An exposed β-strand offers a binder backbone hydrogen bonds, but the surrounding side chains have to be matched too. On this target, a tail specific protease domain-containing protein from Sphingomonas, such a strand runs past hydrophobic residues, with arginines toward one end and aspartates toward the other. A 69-residue minibinder has to accommodate all of that chemistry at once.

The target sequence: MIFPQIFTAVTPLVQMDTREAVDRSGGNPLADLASLRTVKGPAGVVRREHFVTPAANQGGLAKAKVYLLTSSRTASAAEHLAMSLKRTHRATLVGETTLGAGHYGRMVPLDDSFTYAAFIPVGRTFDPDTNEGWEGTGVKPDVAVPADKALDEALKLAGVATSGDAALAALR

The starting binder: QTVTLEGVDKPFPGEEDSSSKVQIFKLNPDGTISQVAEIQNGTITFLDKDLKDISLELDDDGTLEVIVN

The two are predicted to dock like this:
Amino acid sequence: MIFPQIFTAVTPLVQMDTREAVDRSGGNPLADLASLRTVKGPAGVVRREHFVTPAANQGGLAKAKVYLLTSSRTASAAEHLAMSLKRTHRATLVGETTLGAGHYGRMVPLDDSFTYAAFIPVGRTFDPDTNEGWEGTGVKPDVAVPADKALDEALKLAGVATSGDAALAALR
Amino acid sequence: QTVTLEGVDKPFPGEEDSSSKVQIFKLNPDGTISQVAEIQNGTITFLDKDLKDISLELDDDGTLEVIVN
Repeated sequence: MIFPQIFTAVTPLVQMDTREAVDRSGGNPLADLASLRTVKGPAGVVRREHFVTPAANQGGLAKAKVYLLTSSRTASAAEHLAMSLKRTHRATLVGETTLGAGHYGRMVPLDDSFTYAAFIPVGRTFDPDTNEGWEGTGVKPDVAVPADKALDEALKLAGVATSGDAALAALR
Repeated sequence: QTVTLEGVDKPFPGEEDSSSKVQIFKLNPDGTISQVAEIQNGTITFLDKDLKDISLELDDDGTLEVIVN
């Protein structure tokens, strides 16, 4: 993940609630996500805080201005990243309001031939300052432009005279 | 081919004015995936009106029963 390269202090990002019954039964969908700590939460859920620990060697990235390009197709884990960057003010979000997939859960097959499946929401991710998630609403950009213009607008905001293709190549 | 789904009828803390949304997906013969139904706030909404090989029933206590024929 790029976050250890761009944050200079241990930084809380977002909080995550998992239904307590799911978590207790060993169905915790967050078991493999690094940098989580359990925090105080209300009855019925296990509340965890996602945080970042800075990398030992960050080079110039620690002071770089960061722009995140968003669209109405930006979903799920990408929205988690988007809200983390926005609420910490580490990045400027450029583009469109995202899809609004703020609940996480399990895909459960409903038949032996795997023709049907259900998505079962077992948790949510949210901004701890407002207690609001983005389910159904999405993450709003800081600079609203059509998604196909977002890269050019981000380059303009950064004062870069290069095309979006040159900036994309630099992200490798 | 009957599946009973339980335990998803409660809002998360801080979302008391809304219910969780269970979404039912179909894998189409051409390999695409479509949402065919959703369950929210005690109500089943069918997005595919010609859905004939799956039955969805929601009990008064919030238990979802699924039968695939």

All structures and binding effects described here are computer predictions, with no laboratory measurement behind them.

At the start, binder Gln23, Phe25 and Leu27 pair their backbones with target Phe119, Ala117 and Thr115, while a binder loop lies across target Arg19, His103 and Arg124. Each mutant is built on the incumbent, the best design so far, and its changes carry forward only if it takes that place.

## Mutant 1: Ser20→Val/Leu27→Lys

Binder Ser20, in the loop, hydrogen-bonds to target Arg19 and rests against Pro121, while binder Leu27 pairs with target Thr115. The modelled interaction gets stronger, and this mutant becomes the incumbent.

Val20 gives up the hydrogen bond but stays on Pro121, and Lys27 preserves the pairing. Binder Gln1 also picks up target Asp111 and Asp112. A small nonpolar side chain plausibly suits the proline ring, though either change could be responsible.

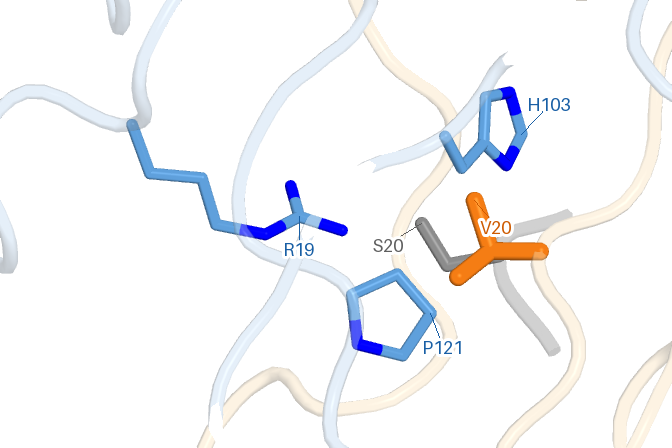
Ser20→Val near target Arg19, His103 and Pro121, with the old side chain gray, the new one orange and target residues blue. Each close-up shows one of several predicted models, with close polar atoms joined by dashes; some don't hold up in repeat predictions, and the text doesn't count them.

## Mutant 2: Gln23→Phe/Lys26→Leu

On the binder's pairing strand, Gln23 bonds to the backbone of target Phe119, and Lys26 lies against target Thr115 and Tyr116. The score is essentially unchanged. Phe23 adds packing against Phe119 and Leu26 keeps the lysine's neighbours, so extra hydrophobicity here seems to offer little.

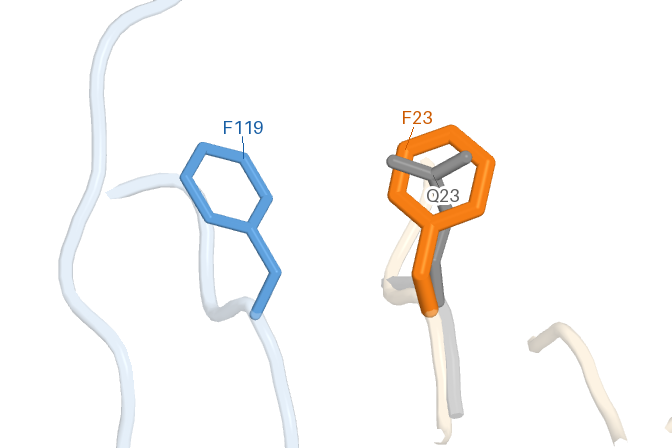
Gln23→Phe beside target Phe119.

## Mutant 3: Lys10→Arg/Glu15→Ala/Phe25→Trp/Leu51→Tyr

The binder's Lys10 backbone bonds to target Arg19, and its Glu15 hydrogen-bonds to target His103 and forms a salt bridge with Arg124. Its Phe25 covers target Met107, and its Leu51 grazes target Tyr116. The mutant ties with the incumbent.

Arg10 and Trp25 keep their partners, Tyr51 hydrogen-bonds to Tyr116, and Ala15 loses both polar interactions. Either those are dispensable or the gains offset them.

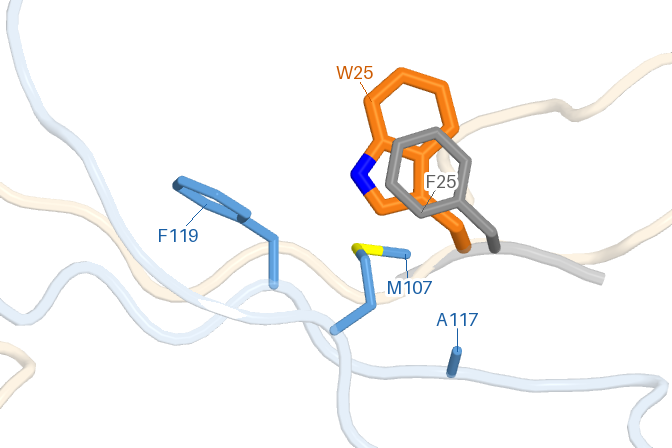
Phe25→Trp with target Met107, Ala117 and Phe119.

## Mutant 4: Phe12→Ile/Glu15→Tyr/Val22→Leu/Lys27→Ser

Binder Phe12 nestles among target Arg19, His103 and Pro121 through Arg124, near the binder's salt-bridging Glu15. Binder Val22 and Lys27 meet target Ile120 and Thr115, respectively. This mutant is inferior by the score.

Ile12 reaches only His103 and Gly123, and Tyr15 trades the salt bridge for hydrogen bonds to target Asp17, Arg47 and Arg124. Leu22 and Ser27 retain their partners. The short, branched isoleucine probably underfills the ring's space, although the other changes may contribute.

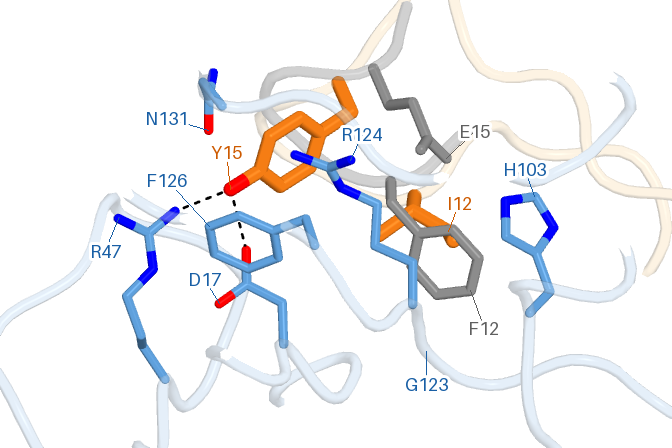
Phe12→Ile/Glu15→Tyr among target Asp17, Arg47, His103, Gly123 and Arg124.

## Mutant 5: Leu5→Ile/Ile54→Leu

Leu5, on the binder's first strand, skims target Val108, Leu110 and Ile120, and binder Ile54 touches target Tyr116. The modelled interaction holds steady. Ile5 settles on Ile120 as binder Val8 leaves it, and Leu54 stays on Tyr116, suggesting that these isomers merely redistribute packing.

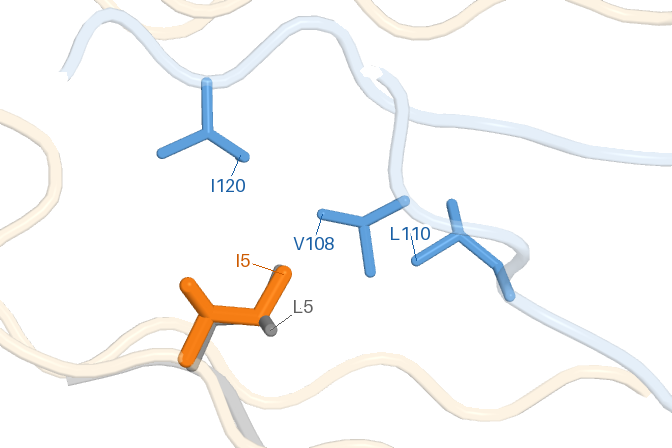
Leu5→Ile facing target Val108, Leu110 and Ile120.

## Mutant 6: Gln1→Leu/Phe12→Tyr

Binder Gln1 touches target Asp111 and hydrogen-bonds to Asp112, while binder Phe12 occupies its niche by target His103. Here the modelled interaction gets weaker.

Leu1 abandons the aspartates for target Leu110, which binder Val3 no longer touches. Tyr12 gains target Asp17 but loses His103, Pro121 and Val122. The added hydroxyl may push the ring out of place, though the lost bonds at position 1 could also matter.

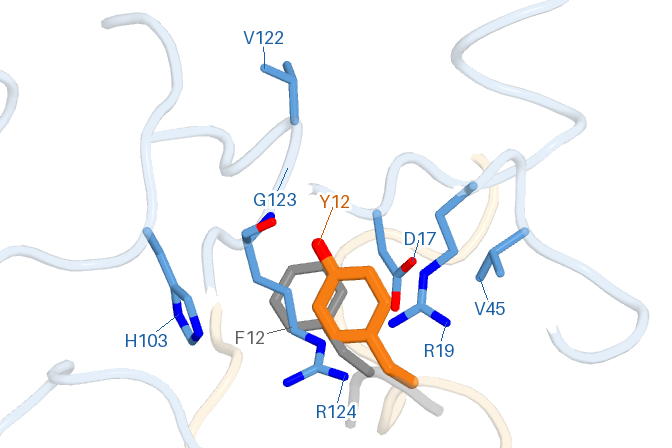
Phe12→Tyr with target Asp17, Arg19, His103, Val122 and Arg124.

## Mutant 7: Val8→Ile/Lys10→Arg

In the binder's loop, Val8 touches target Ile120 and Lys10 bonds to target Arg19. The result is level by the score. Both contacts persist, although Arg10 brings its positive charge close to Arg19. That bond uses the binder's backbone, which may explain the tolerance.

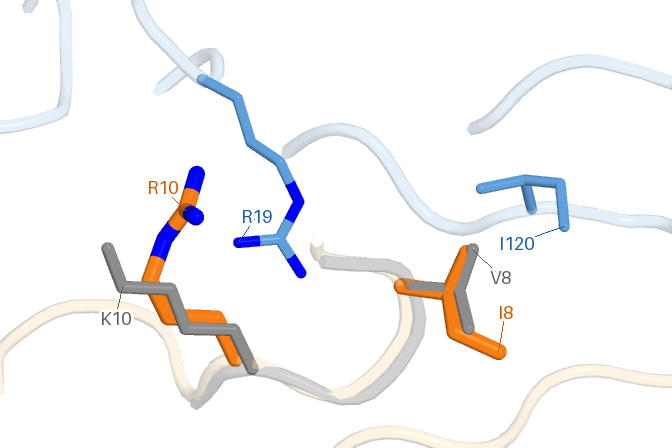
Val8→Ile/Lys10→Arg beside target Arg19 and Ile120.

## Mutant 8: Val3→Gln/Lys26→Gln/Asp53→Glu/Ile54→Val

Binder Val3 sits on target Leu110, while binder Lys26, Asp53 and Ile54 surround target Tyr116, the aspartate hydrogen-bonding to it. Predicted binding stays about the same. Gln3 adds a bond to the backbone of target Pro109, and Gln26 loses target Thr115. The contacts with Tyr116 survive, so several side chains appear able to supply them.

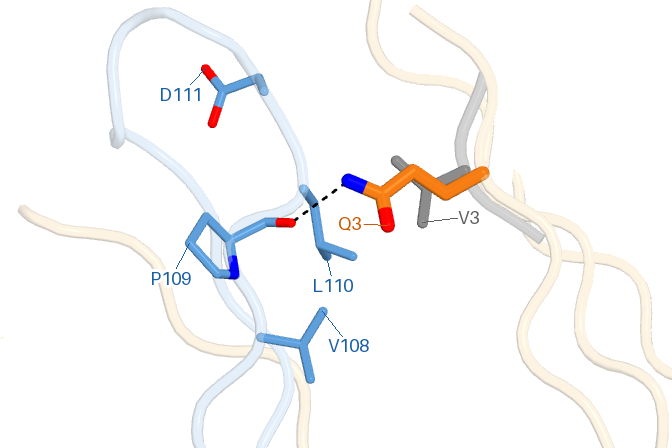
Val3→Gln along target Val108, Pro109, Leu110 and Asp111.

## Mutant 9: Leu5→Phe/Lys21→Arg/Phe25→Leu/Val68→Thr

Binder Leu5 and Lys21 only brush the target, near its Ile120 and Phe119. Binder Phe25 covers target Met107, and binder Val68 meets target Asp111 and Tyr116. The score hardly moves.

Phe5 now rests on target Val108, Leu110 and Ile120, Arg21 remains peripheral, and Leu25 keeps Met107. Thr68 leaves Tyr116 and bonds to the Leu110 backbone, while binder Gln1 loses packing on the target's aspartates. Gains and losses may cancel.

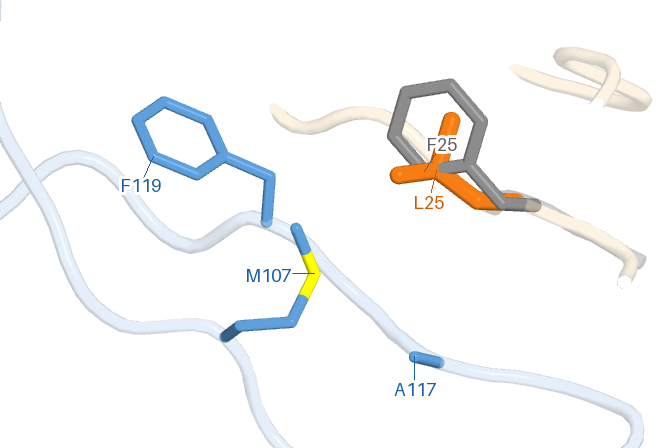
Phe25→Leu near target Met107, Ala117 and Phe119.

## Mutant 10: Val8→Trp/Glu15→Asn/Val22→Trp/Ile54→Met

Both binder valines touch target Ile120, while binder Glu15 and Ile54 engage target Arg124 and Tyr116, respectively. The modelled interaction is about as strong as before.

Trp8 spreads over the target's Arg19, Val22, Ile120 and Val122. Trp22 and Met54 keep the old contacts, and Asn15 loses the salt bridge. In this combination, a broader footprint brings no evident advantage.

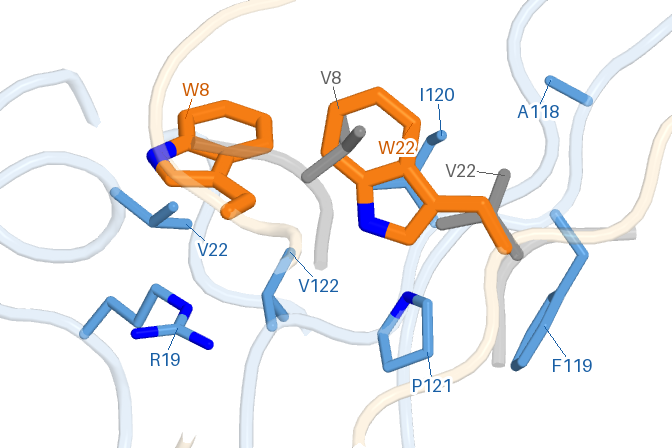
Binder Val8→Trp/Val22→Trp against target Arg19, Val22, Ile120 and Val122.

## Mutant 11: Leu5→Ile/Phe25→His

Binder Leu5 lies at the fringe of target Ile120, and binder Phe25 covers target Met107 while pairing with Ala117. By the score, it is a draw. Ile5 again takes over Ile120 from binder Val8. His25 fills both of the phenylalanine's roles, suggesting that a more polar ring is acceptable here.

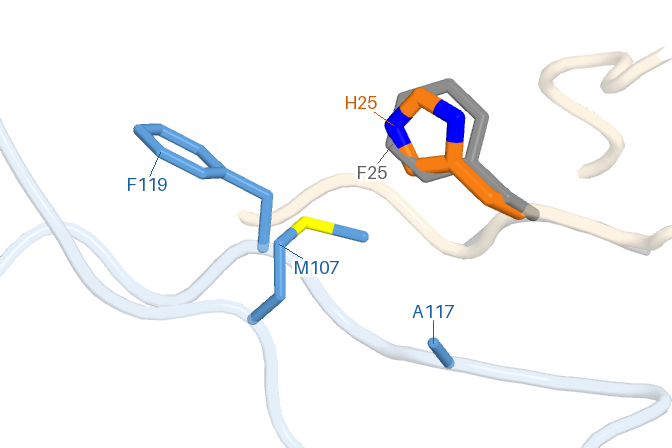
Phe25→His beside target Met107, Ala117 and Phe119.

## Mutant 12: Phe12→Arg/Val20→Phe/Gln23→Ile/Lys26→His

Binder Phe12 is flanked by target Arg19 and Arg124, and binder Val20 touches target Pro121. Binder Gln23 and Lys26 line the target's exposed strand. The mutant proves inferior by the score.

Arg12 leaves the niche for a salt bridge with target Glu20, and binder Lys10 and Pro13 lose their contacts. Phe20 spreads across target Arg19, Val45, Pro121 and Gly123, while Ile23 and His26 preserve the strand contacts. A positive charge probably fits poorly between arginines, though bulky Phe20 may also displace the loop.

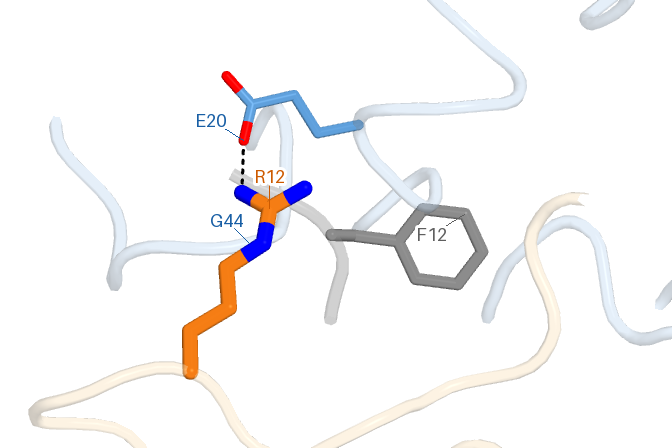
Phe12→Arg with target Glu20 and Gly44, the old binder overlaid on the new pose.

## Mutant 13: Gly14→Thr/Val66→Trp

Binder Gly14 scarcely reaches target Arg124 and Asn131, and Val66, on the binder's last strand, contacts target Leu110. Predicted binding is effectively unaltered. Thr14 hydrogen-bonds to both of the glycine's neighbours, and Trp66 to the Leu110 backbone. Binder Gln1 loses contacts, however, and new polar bonds may do little more than replace bonds to water.

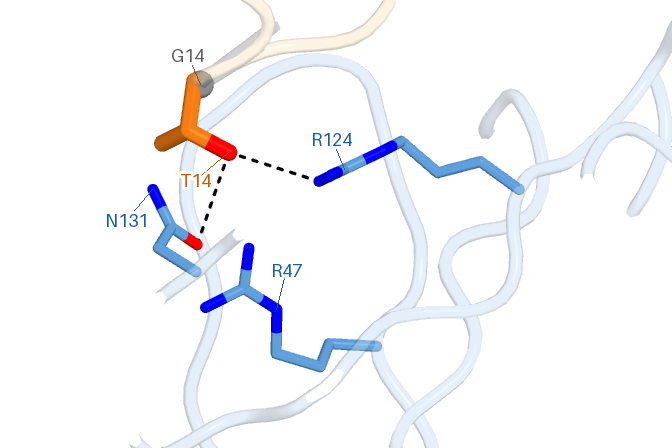
Gly14→Thr near target Arg47, Arg124 and Asn131.

## Mutant 14: Glu15→Leu/Lys21→Leu

Binder Glu15 makes polar bonds to target His103 and Arg124, whereas binder Lys21 grazes target Phe119 and Pro121. The mutant scores on a par with the incumbent. Leu15 simply leans on Arg124 and Leu21 stays marginal, further evidence that the salt bridge is optional.

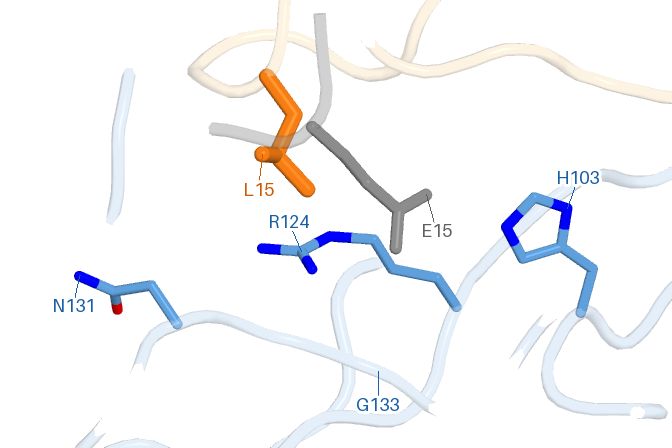
Glu15→Leu with target His103, Arg124, Asn131 and Gly133.

## Mutant 15: Gln1→Asp/Lys10→Val/Gln23→Ile/Ser55→Thr

Binder Gln1 meets target Asp111 and Asp112, binder Lys10 and Gln23 bond through their backbones, and binder Ser55 has no lasting contact. The modelled interaction shows no real shift.

The backbone bonds remain, and Thr55 stays uninvolved. Asp1 sits beside the like-charged aspartates without apparent cost, perhaps because water screens charges at a chain end.

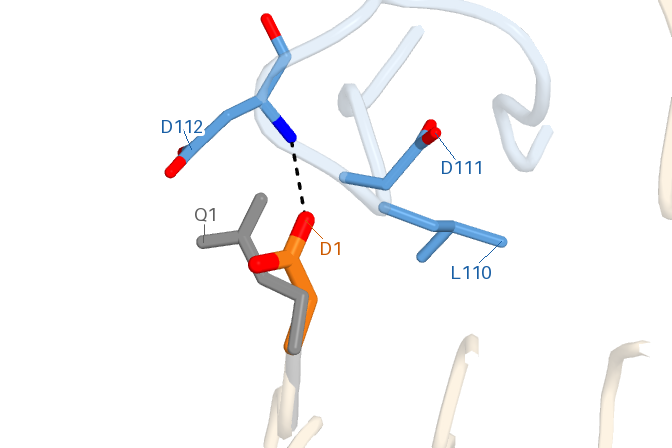
Gln1→Asp beside target Leu110, Asp111 and Asp112.

## Mutant 16: Gly7→Ser/Pro13→Val/Glu15→Gln/Phe25→Leu

Binder Gly7 skims target Arg19, and binder Pro13 rests on target Pro42 and Val45. Binder Glu15 and Phe25 engage target Arg124 and Met107. The score is much the same.

Ser7 finds no stable partner and Gln15 loses the salt bridge. Val13 and Leu25 reproduce the old packing, which apparently needs neither ring.

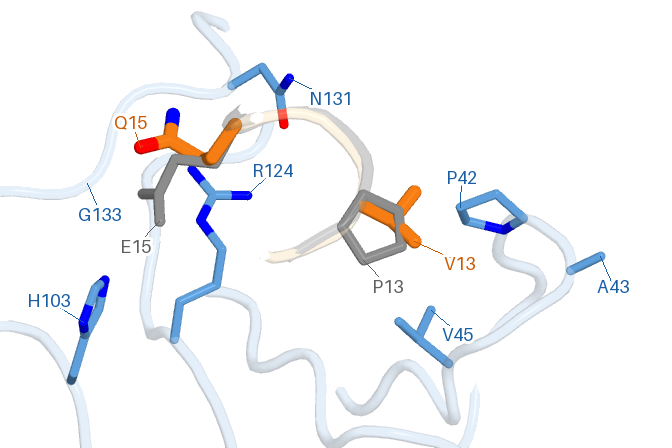
Pro13→Val/Glu15→Gln among target Pro42, Val45, His103 and Arg124.

## Mutant 17: Phe12→Met/Asp53→Ser

Binder Phe12 fills the niche between the target's arginines, and binder Asp53 hydrogen-bonds to target Tyr116. The modelled interaction keeps its strength. Met12 reaches every residue the ring did, and Ser53 maintains the hydrogen bond. Position 12 therefore seems to need nonpolar reach more than aromaticity.

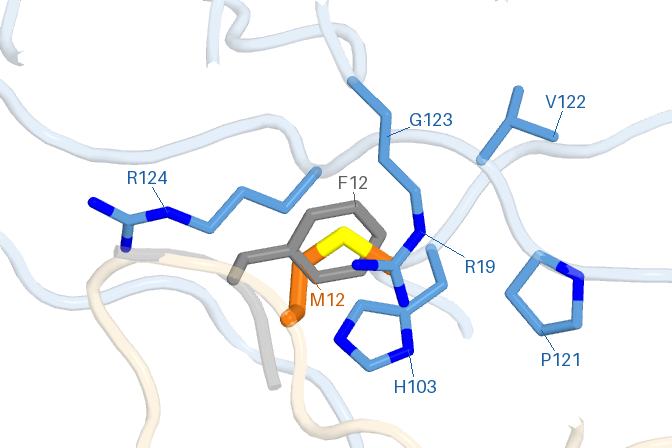
Phe12→Met amid target Arg19, His103 and Pro121 through Arg124.

## Mutant 18: Leu5→Phe/Glu15→Asp/Ser18→Thr/Ser19→Pro

Binder Leu5 just reaches target Val108, Leu110 and Ile120, and binder Glu15 pairs with target Arg124. Further along the binder's loop, Ser18 has no regular partner and Ser19 brushes target His103. This mutant is superior by the score and becomes the incumbent.

Phe5 settles onto that hydrophobic patch, Asp15 retains the salt bridge but not the His103 bond, and Thr18 touches target Glu135. Pro19 makes little contact but may stiffen the loop. Phe5 made the same contacts in mutant 9 without a gain, so the credit belongs to the combination.

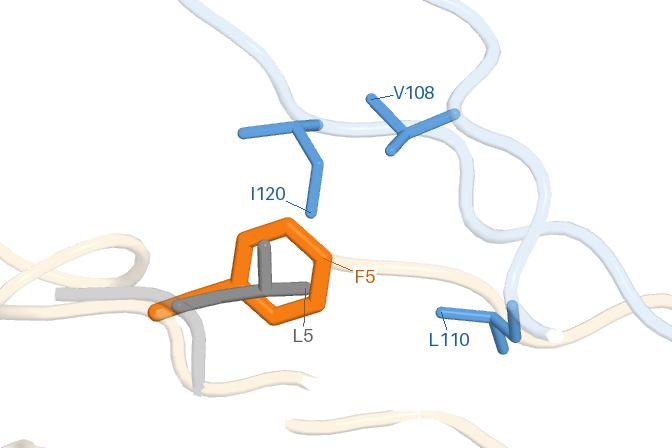
Leu5→Phe facing target Val108, Leu110 and Ile120.

## What the predictions favor

The best design overall is mutant 18, carrying Leu5→Phe/Glu15→Asp/Ser18→Thr/Ser19→Pro/Ser20→Val/Leu27→Lys. It is superior to the start by the score, and its interface is predicted with confidence.

Its sequence: QTVTFEGVDKPFPGDEDTPVKVQIFKKNPDGTISQVAEIQNGTITFLDKDLKDISLELDDDGTLEVIVN

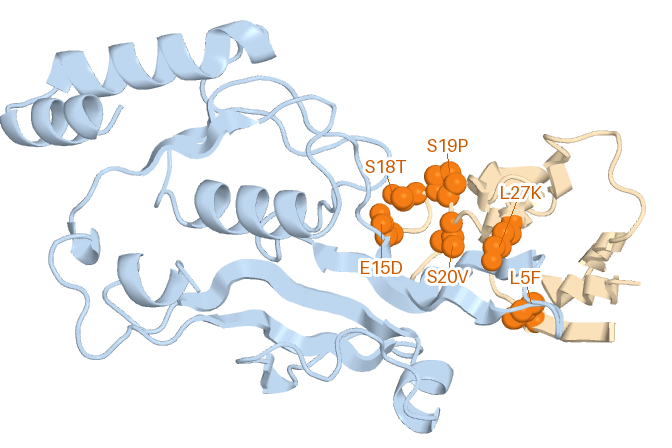
The final complex, with the target pale blue, the binder pale orange and side chains that differ from the start as orange spheres.

The predictions favor a binder strand whose positions 23, 25 and 27 pair with the target's backbone, with considerable freedom in their side chains. Alongside it, nonpolar binder residues at 3, 5, 8, 22, 24, 66 and 68 cover the patch around target Leu110 and Ile120, while positions 26, 53 and 54 enclose target Tyr116 and accept varied replacements.

In the loop, the favored design combines Asp15, Thr18, Pro19 and a compact Val20, though none is tested alone and position 15 tolerates losing its charge. Extra bulk or hydrogen bonds around the rim generally bring no predicted gain.

Binder position 12 appears the most demanding. Every inferior mutant alters it, always alongside other changes. The predictions favor phenylalanine or methionine there, nonpolar and long enough to span the niche by target Arg19, His103 and Arg124, and they argue against a short branched side chain, an added hydroxyl or a positive charge.